User: How can a nanobody grip a surface that mixes charged, flexible side chains with hydrophobic patches and exposed strand backbone? The target is a DUF669 domain-containing protein from Parcubacteria group bacterium ADurb.Bin216.

Target: MSFLNQNFDDVFEPKSVKEGEYQLRVLDAQTKTSAKTGGEYISAKLEIIGEPEAKDINHVMMLPTQNDDLKKKNSRLSAIANFLKACGLDPASTGNIQELIGCTCWAILIEETDPEYGMQNRIRKFVVGR

Starting binder: QVQLQESGGGLVQPGGSLRLSCSASGSIYMIIEVGWYRQALGKQRELVANIDIDDSTIYIDSVKGRFTISRDNAKNMVYLQMNSLKPEDTAVYFCNAKILLAGRPFRDYPYWGQGTQVTVSS

Folding the sequences together gives this model.
């Protein structure tokens, strides 16, 4: 036993997964505000279910601002609504961002390369209606 | 961690153009937003232009129609094209970005560049 009372023999290097459809679990979700513009955004952290060696995924969605035209406002609300629906939540009655924590959803994932961190996954879109 | 480096400043005559660049280096998952501030001698630093993750842009009124902010996410570069420059545009220009870091606990932090001087004079 190490001084931490832990076994280090099976430590693995976290990986990305190949592009495809995966089930995710929301680990954390917060609304954050730009100090520069006053704009708000949702920042979420998700894990890939069934992929214990995979890196967690970060997902960011902007909330509408008063300066958005109708098309942009709709695009932003639609993205948020799709995430909520994919998690089994009703956008019209979800009262708190914390309701997302622990929810599961299906999503299409892609791989992207970071020069220092290596391959990482990003959500291309959520699958609604499962 | 992350460093921002501005370039492209210089001395230019009224009516001229400059293109500022902001290069972001380090372990970057996502640039949530990035903007240009300027600070003229004896003045407070002011936001000039901002671009967010959806390519939505904001400009202060005095630069609308003359300045264009853009970005190239593949290169982690942000640009400010400054046309029809006026003496009142003389300032140190700073980039500021809100960046989500790759490969670690999910954190986003504001980062500032060192600044690049723009001087518009006859």
């Amino acid at each position: 036993m190490s001084f931490l009372n832990q076994n280090f023999d099976d430590v693995f290097e976290p990986k990305s997964v190949k592009e495809g459809e995966y089930q995710l679990r929301v680990l954390d979700a917060q609304t954050k505000t730009s100090a520069k513009t006053g704009g708000e955004y949702i920042s979420a952290k998700l894990e890939i279910i069934g992929e214990p060696e995979a890196k967690d995924i970060n997902h960011v969605m902007m909330l509408p601002t008063q300066n958005d035209d109708l098309k942009k406002k709709n695009s932003r609300l639609s993205a948020i609504a799709n995430f909520l629906k994919a998690c089994g939540l009703d956008p019209a009655s979800t009262g708190n961002i914390q309701e997302l924590i622990g929810c599961t959803c299906w999503a299409i994932l892609i791989e992207e390369t970071d020069p220092e961190y290596g391959m990482q996954n990003r959500i291309r879109k959520f699958v609604v209606g499962r | 961690q992350v460093q921002l480096q501005e370039s492209g400043g210089g001395l230019v005559q009224p009516g001229g153009s400059l293109r500022l660049s902001c290069s972001a280096s380090g372990s970057i998952y996502m640039i949530i937003e990035v903007g240009w501030y300027r600070q003229a001698l004896g003045k407070q630093r002011e936001l000039v232009a901002n671009i967010d993750i959806d390519d939505s842009t904001i400009y202060i009124d005095s630069v609308k129609g003359r300045f264009t902010i853009s970005r190239d996410n593949a290169k982690n570069m942000v640009y400010l094209q400054m046309n029809s420059l006026k003496p009142e545009d003389t300032a140190v220009y700073f980039c500021n970005a809100k960046i989500l870091l790759a490969g670690r606990p999910f954190r986003d932090y504001p980062y500032w560049g060192q600044g690049t001087q723009v001087t518009v004079s006859s």

Reply: It has to cover those patches while giving partners to the polar groups it buries. Every structure here, and every verdict on binding, is computed rather than measured. Each step is compared with the baseline, the best design so far. Numbering is sequential along each chain, with no antibody scheme.

User: Could I to M at position 32 weaken the interaction?

Reply: Yes, it is predicted to weaken it greatly. In CDR1, I32 rests against target Y41, whereas the methionine variant has no reliable placement. A branched, less flexible side chain may brace that ring better.

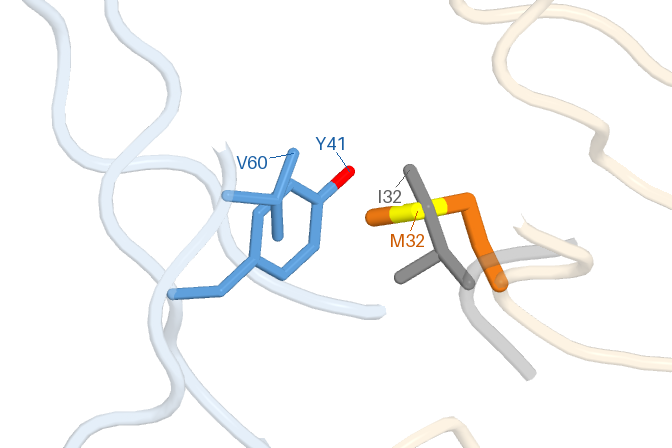
I to M at position 32 beside target Y41 and V60, with the old side chain gray, the new orange and target residues blue. Throughout, dashed lines are the polar contacts of just the one model drawn; some don't hold up in repeat predictions, and the text doesn't count them.

User: Rank P to L at position 105 plus F to G at position 106 against the baseline.

Reply: The variant is predicted to bind more strongly and becomes the baseline. In CDR3, P105 has no lasting contact, while L105 lies against target D56, I57 and N58. F106 covers target S43, A44 and K45; G106 instead hydrogen-bonds through its backbone to target K32 and N58. Binder M30 also gains target R122. Glycine may let the loop settle as leucine supplies packing, but neither swap earns the credit alone.

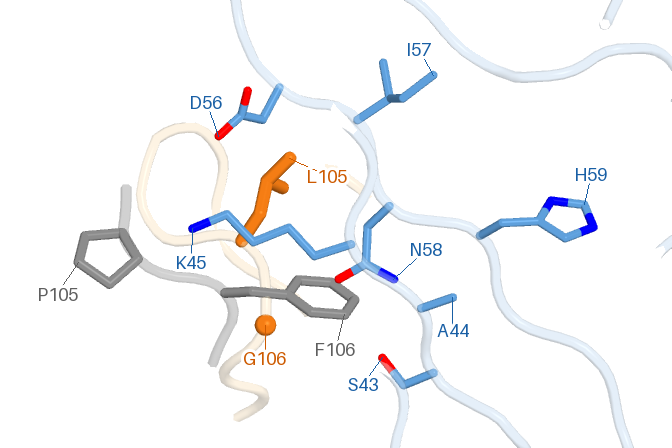
P to L at position 105 and F to G at position 106, with target K45, D56, I57 and N58.

User: Does G to W at position 35 make the binder stickier?

Reply: No, far less sticky in the prediction. G35 in CDR1 only grazes target K36, and with tryptophan no convincing complex forms. There is probably no room for so large a ring.

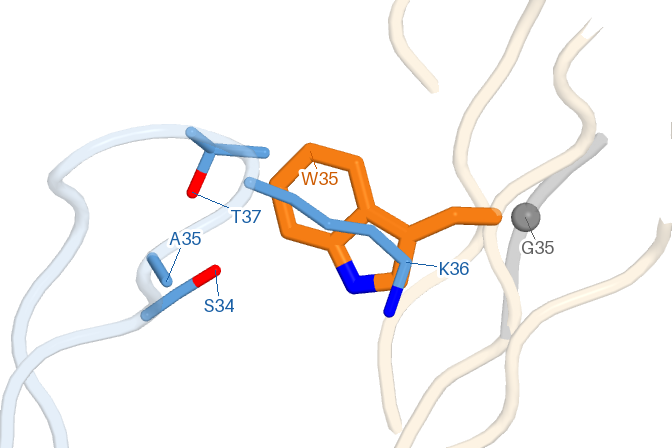
G to W at position 35, overlaid on the earlier pose beside target S34 through T37.

User: Is I to K at position 58 expected to increase affinity?

Reply: No, a large decrease is expected. I58 in CDR2 leans on target T37, while the lysine variant finds no dependable fit. Trading compact hydrocarbon for a positive charge may suit this lysine-bearing target loop poorly.

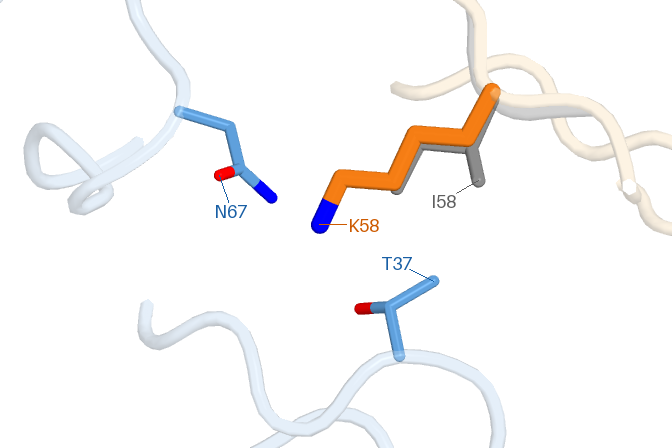
I to K at position 58, overlaid on the earlier pose near target T37 and N67.

User: Is Y to T at position 29 with N to Y at position 50 a gain or a loss?

Reply: A large predicted loss. Y29 in CDR1 lies against target N58 and Q120 and hydrogen-bonds to the backbone of target N58 and N121. N50 in CDR2 touches target T37. The variant cannot be placed reliably. Threonine may fall short, or the new tyrosine may crowd the site, or both.

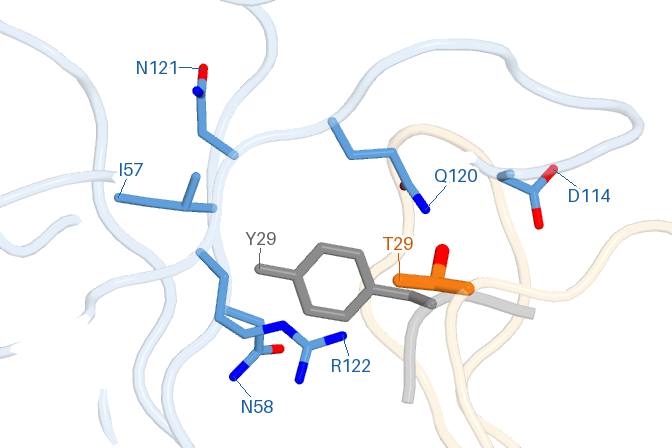
Y to T at position 29, overlaid on the earlier pose among target N58, Q120, N121 and R122.

User: Describe the binding consequence of G to V at position 26.

Reply: Decline, predicted to be steep. G26 in CDR1 merely brushes target D114 and E116, yet valine leaves the binding mode uncertain. Such faint contacts explain little; the loop may need glycine's backbone freedom.

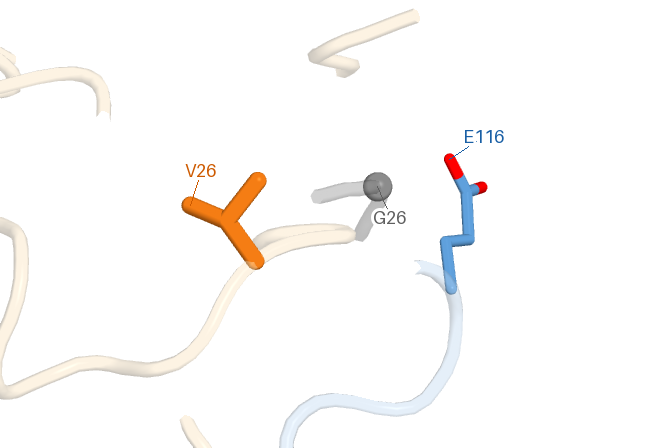
G to V at position 26, overlaid on the earlier pose near target E116.

User: Could L to I at position 105 weaken the interaction?

Reply: Yes, weaker binding is predicted. L105 spans target D56, I57 and N58, whereas I105 meets only target K45. Binder D54 gains a backbone hydrogen bond to target K72, apparently too little to compensate. Branching nearer the backbone may steer the side chain off its patch.

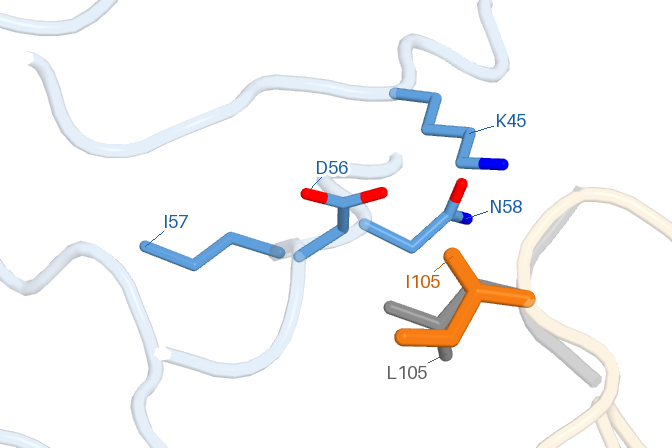
L to I at position 105, with target K45, D56, I57 and N58.

User: Which binds more strongly, the baseline or L to I at position 100?

Reply: The variant, by prediction, so it becomes the baseline. Both side chains in this CDR3 position touch target N58. Elsewhere, binder D54 gains a backbone hydrogen bond to target K72 and binder L105 reaches target K45, while binder I28 loses its backbone bond to target D114. The benefit may come from reseating the loops, since the local contact does not explain it.

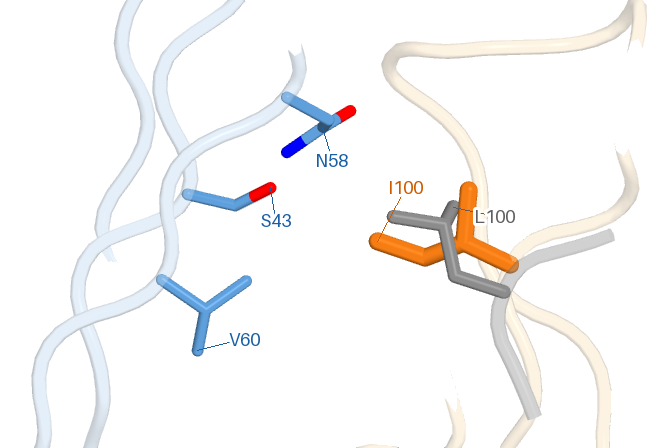
L to I at position 100, with target S43, N58 and V60.

User: Does A to R at position 102 make the binder stickier?

Reply: No, it is modelled as much less sticky. A102 in CDR3 sits against target Y117, and arginine yields no trustworthy arrangement. A spot that suits a methyl group may not hold a long charged chain, even with acidic target residues nearby.

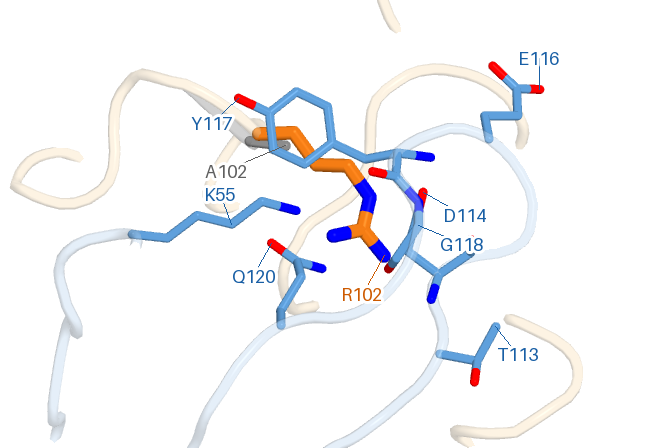
A to R at position 102, overlaid on the earlier pose near target D114, E116 and Y117.

User: Is G to Y at position 26 expected to raise affinity?

Reply: No, a large drop is expected. Glycine's glancing contact with target D114 and E116 gives way to an unresolved complex. As with valine, a side chain here may disturb the shape of CDR1.

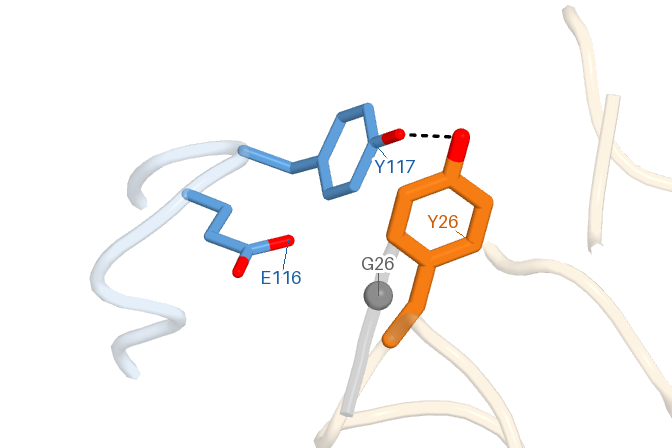
G to Y at position 26, with target E116 and Y117.

User: Is Y to N at position 29 with L to Y at position 105 a gain or a loss?

Reply: A heavy loss, as computed. Binder Y29 and L105 both contact target I57 and N58, and Y29 also bonds to the target backbone. With both replaced, no credible docking emerges. Asparagine may be too short or tyrosine too bulky; their effects cannot be separated.

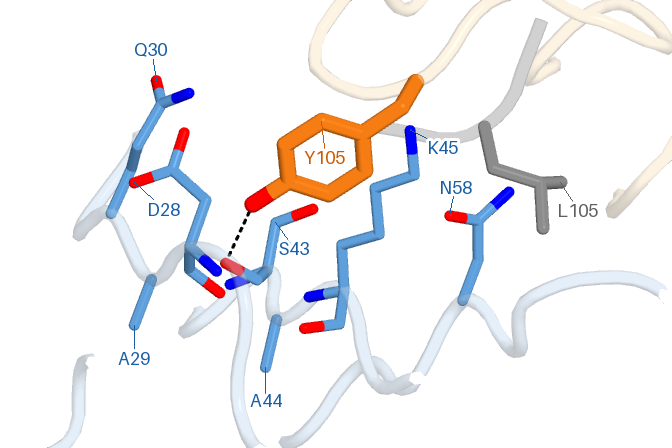
L to Y at position 105, with target Q30, S43, K45 and N58.

User: What follows from P to D at position 110?

Reply: Improvement in predicted binding, making this the baseline. P110 in CDR3 has no persistent target contact, while D110 just reaches target K36, and binder K98 gains packing against target Y41. Charge attraction or release of proline's constraint could help, though no salt bridge appears at this position.

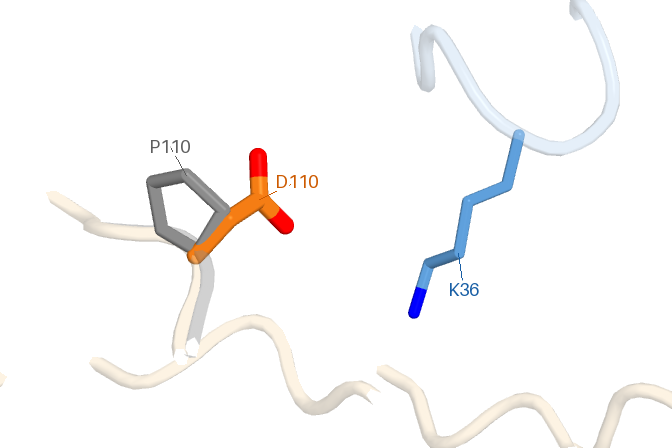
P to D at position 110, with target K36.

User: Could G to N at position 26 with I to Y at position 58 weaken the interaction?

Reply: Yes, severely, according to the prediction. N26 loses glycine's light touch on the target, and Y58 trades packing on target T37 for a brush with target N67. Binder I28 loses its backbone bond to target Q120, and binder L105 leaves target K45. Both positions fare badly with earlier single swaps, so either could be responsible.

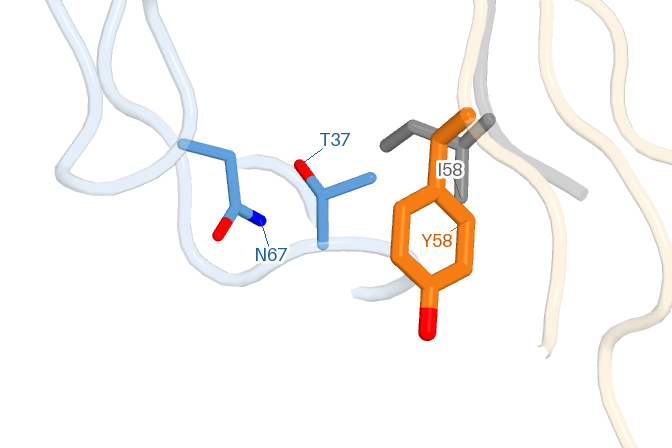
I to Y at position 58, with target T37 and N67.

User: Rank E to I at position 33 plus D to Y at position 54 against the baseline.

Reply: The baseline is predicted to bind far more strongly. E33 in CDR1 hydrogen-bonds to target S34 and touches K36, while D54 in CDR2 forms salt bridges with target K72 and R76. Both replacements contact target M62, with Y54 also bonding to its backbone and touching target M61 and R76. Binder G26 and S56 gain hydrogen bonds, but I28 loses one, and binder N50 and I58 leave target T37. The added contacts seemingly cannot repay the lost charge pairing and loop packing.

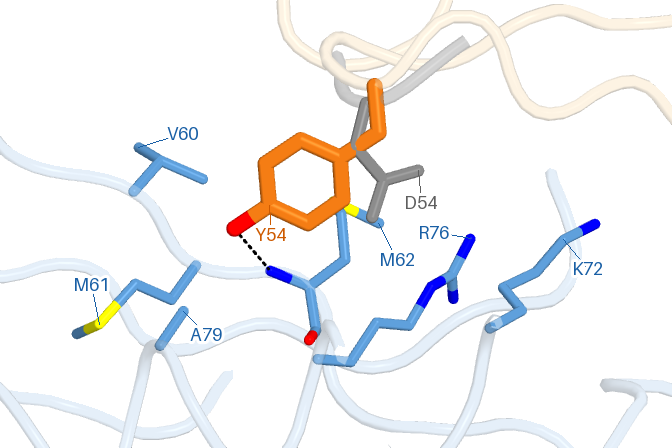
D to Y at position 54, with target M61, M62, K72 and R76.

User: Does N to D at position 96 make the binder stickier?

Reply: No, it is modelled as about equally sticky, so the baseline keeps N96. This CDR3 residue touches and hydrogen-bonds to target K36. D96 keeps the packing, with a backbone hydrogen bond and a salt bridge. The cost of stripping water from the charges may cancel their attraction.

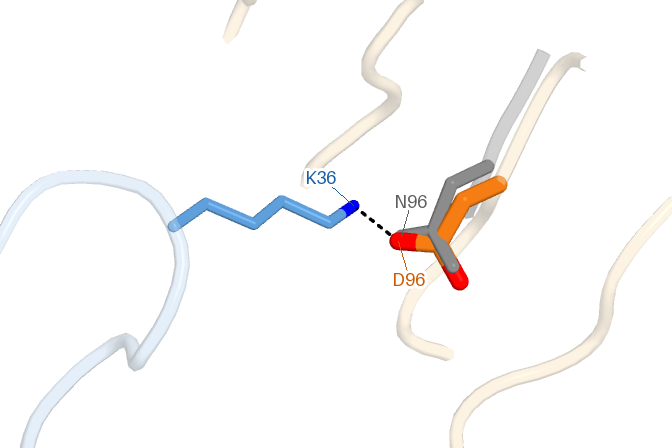
N to D at position 96, with target K36.

User: Is L to P at position 105 with G to F at position 106 expected to increase affinity?

Reply: No, a large decrease is expected from restoring the starting pair. P105 gives up leucine's contacts with target K45 and D56 through N58. F106 covers target D28 and S43 through K45 but lacks the backbone bonds to target K32 and N58. Binder D54 gains target M62, while binder I32 and K98 lose packing on target V60 and Y41, respectively. Leucine and glycine together probably seat this loop better.

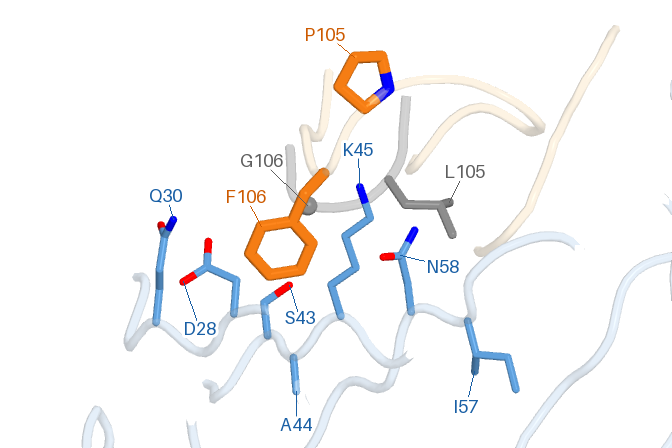
L to P at position 105 and G to F at position 106, with target S43, K45, I57 and N58.

User: Which design is best overall?

Reply: The one carrying I100, L105, G106 and D110, all in CDR3. It is predicted to bind far better than the start, with a confidently modelled interface.

Final binder: QVQLQESGGGLVQPGGSLRLSCSASGSIYMIIEVGWYRQALGKQRELVANIDIDDSTIYIDSVKGRFTISRDNAKNMVYLQMNSLKPEDTAVYFCNAKIILAGRLGRDYDYWGQGTQVTVSS

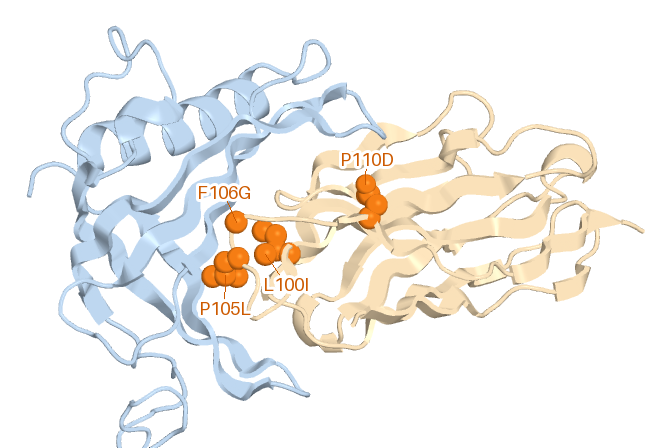
The final complex, with the target pale blue, the binder pale orange and side chains that differ from the start as orange spheres.

User: What does this target want from a binder?

Reply: The predictions favor close packing around target N58 from aromatic Y29, branched I100 and L105, with Y29 and the G106 backbone adding hydrogen bonds. Hydrophobic binder M30, I32, I53 and I58 cover target V60, Y41, M62 and T37.

They also favor acids facing the target's basic residues: binder D52 and D54 at target R76, D54 at target K72, D108 at target K32, and E33 and, loosely, D110 near target K36. Either N or D serves at binder position 96.

They argue against replacing glycine at binder position 26, adding bulk at 35 or 102, and putting methionine at 32, lysine at 58 or isoleucine at 105. Proline at 105 paired with phenylalanine at 106 is also disfavored, as is trading both E33 and D54 for uncharged bulk.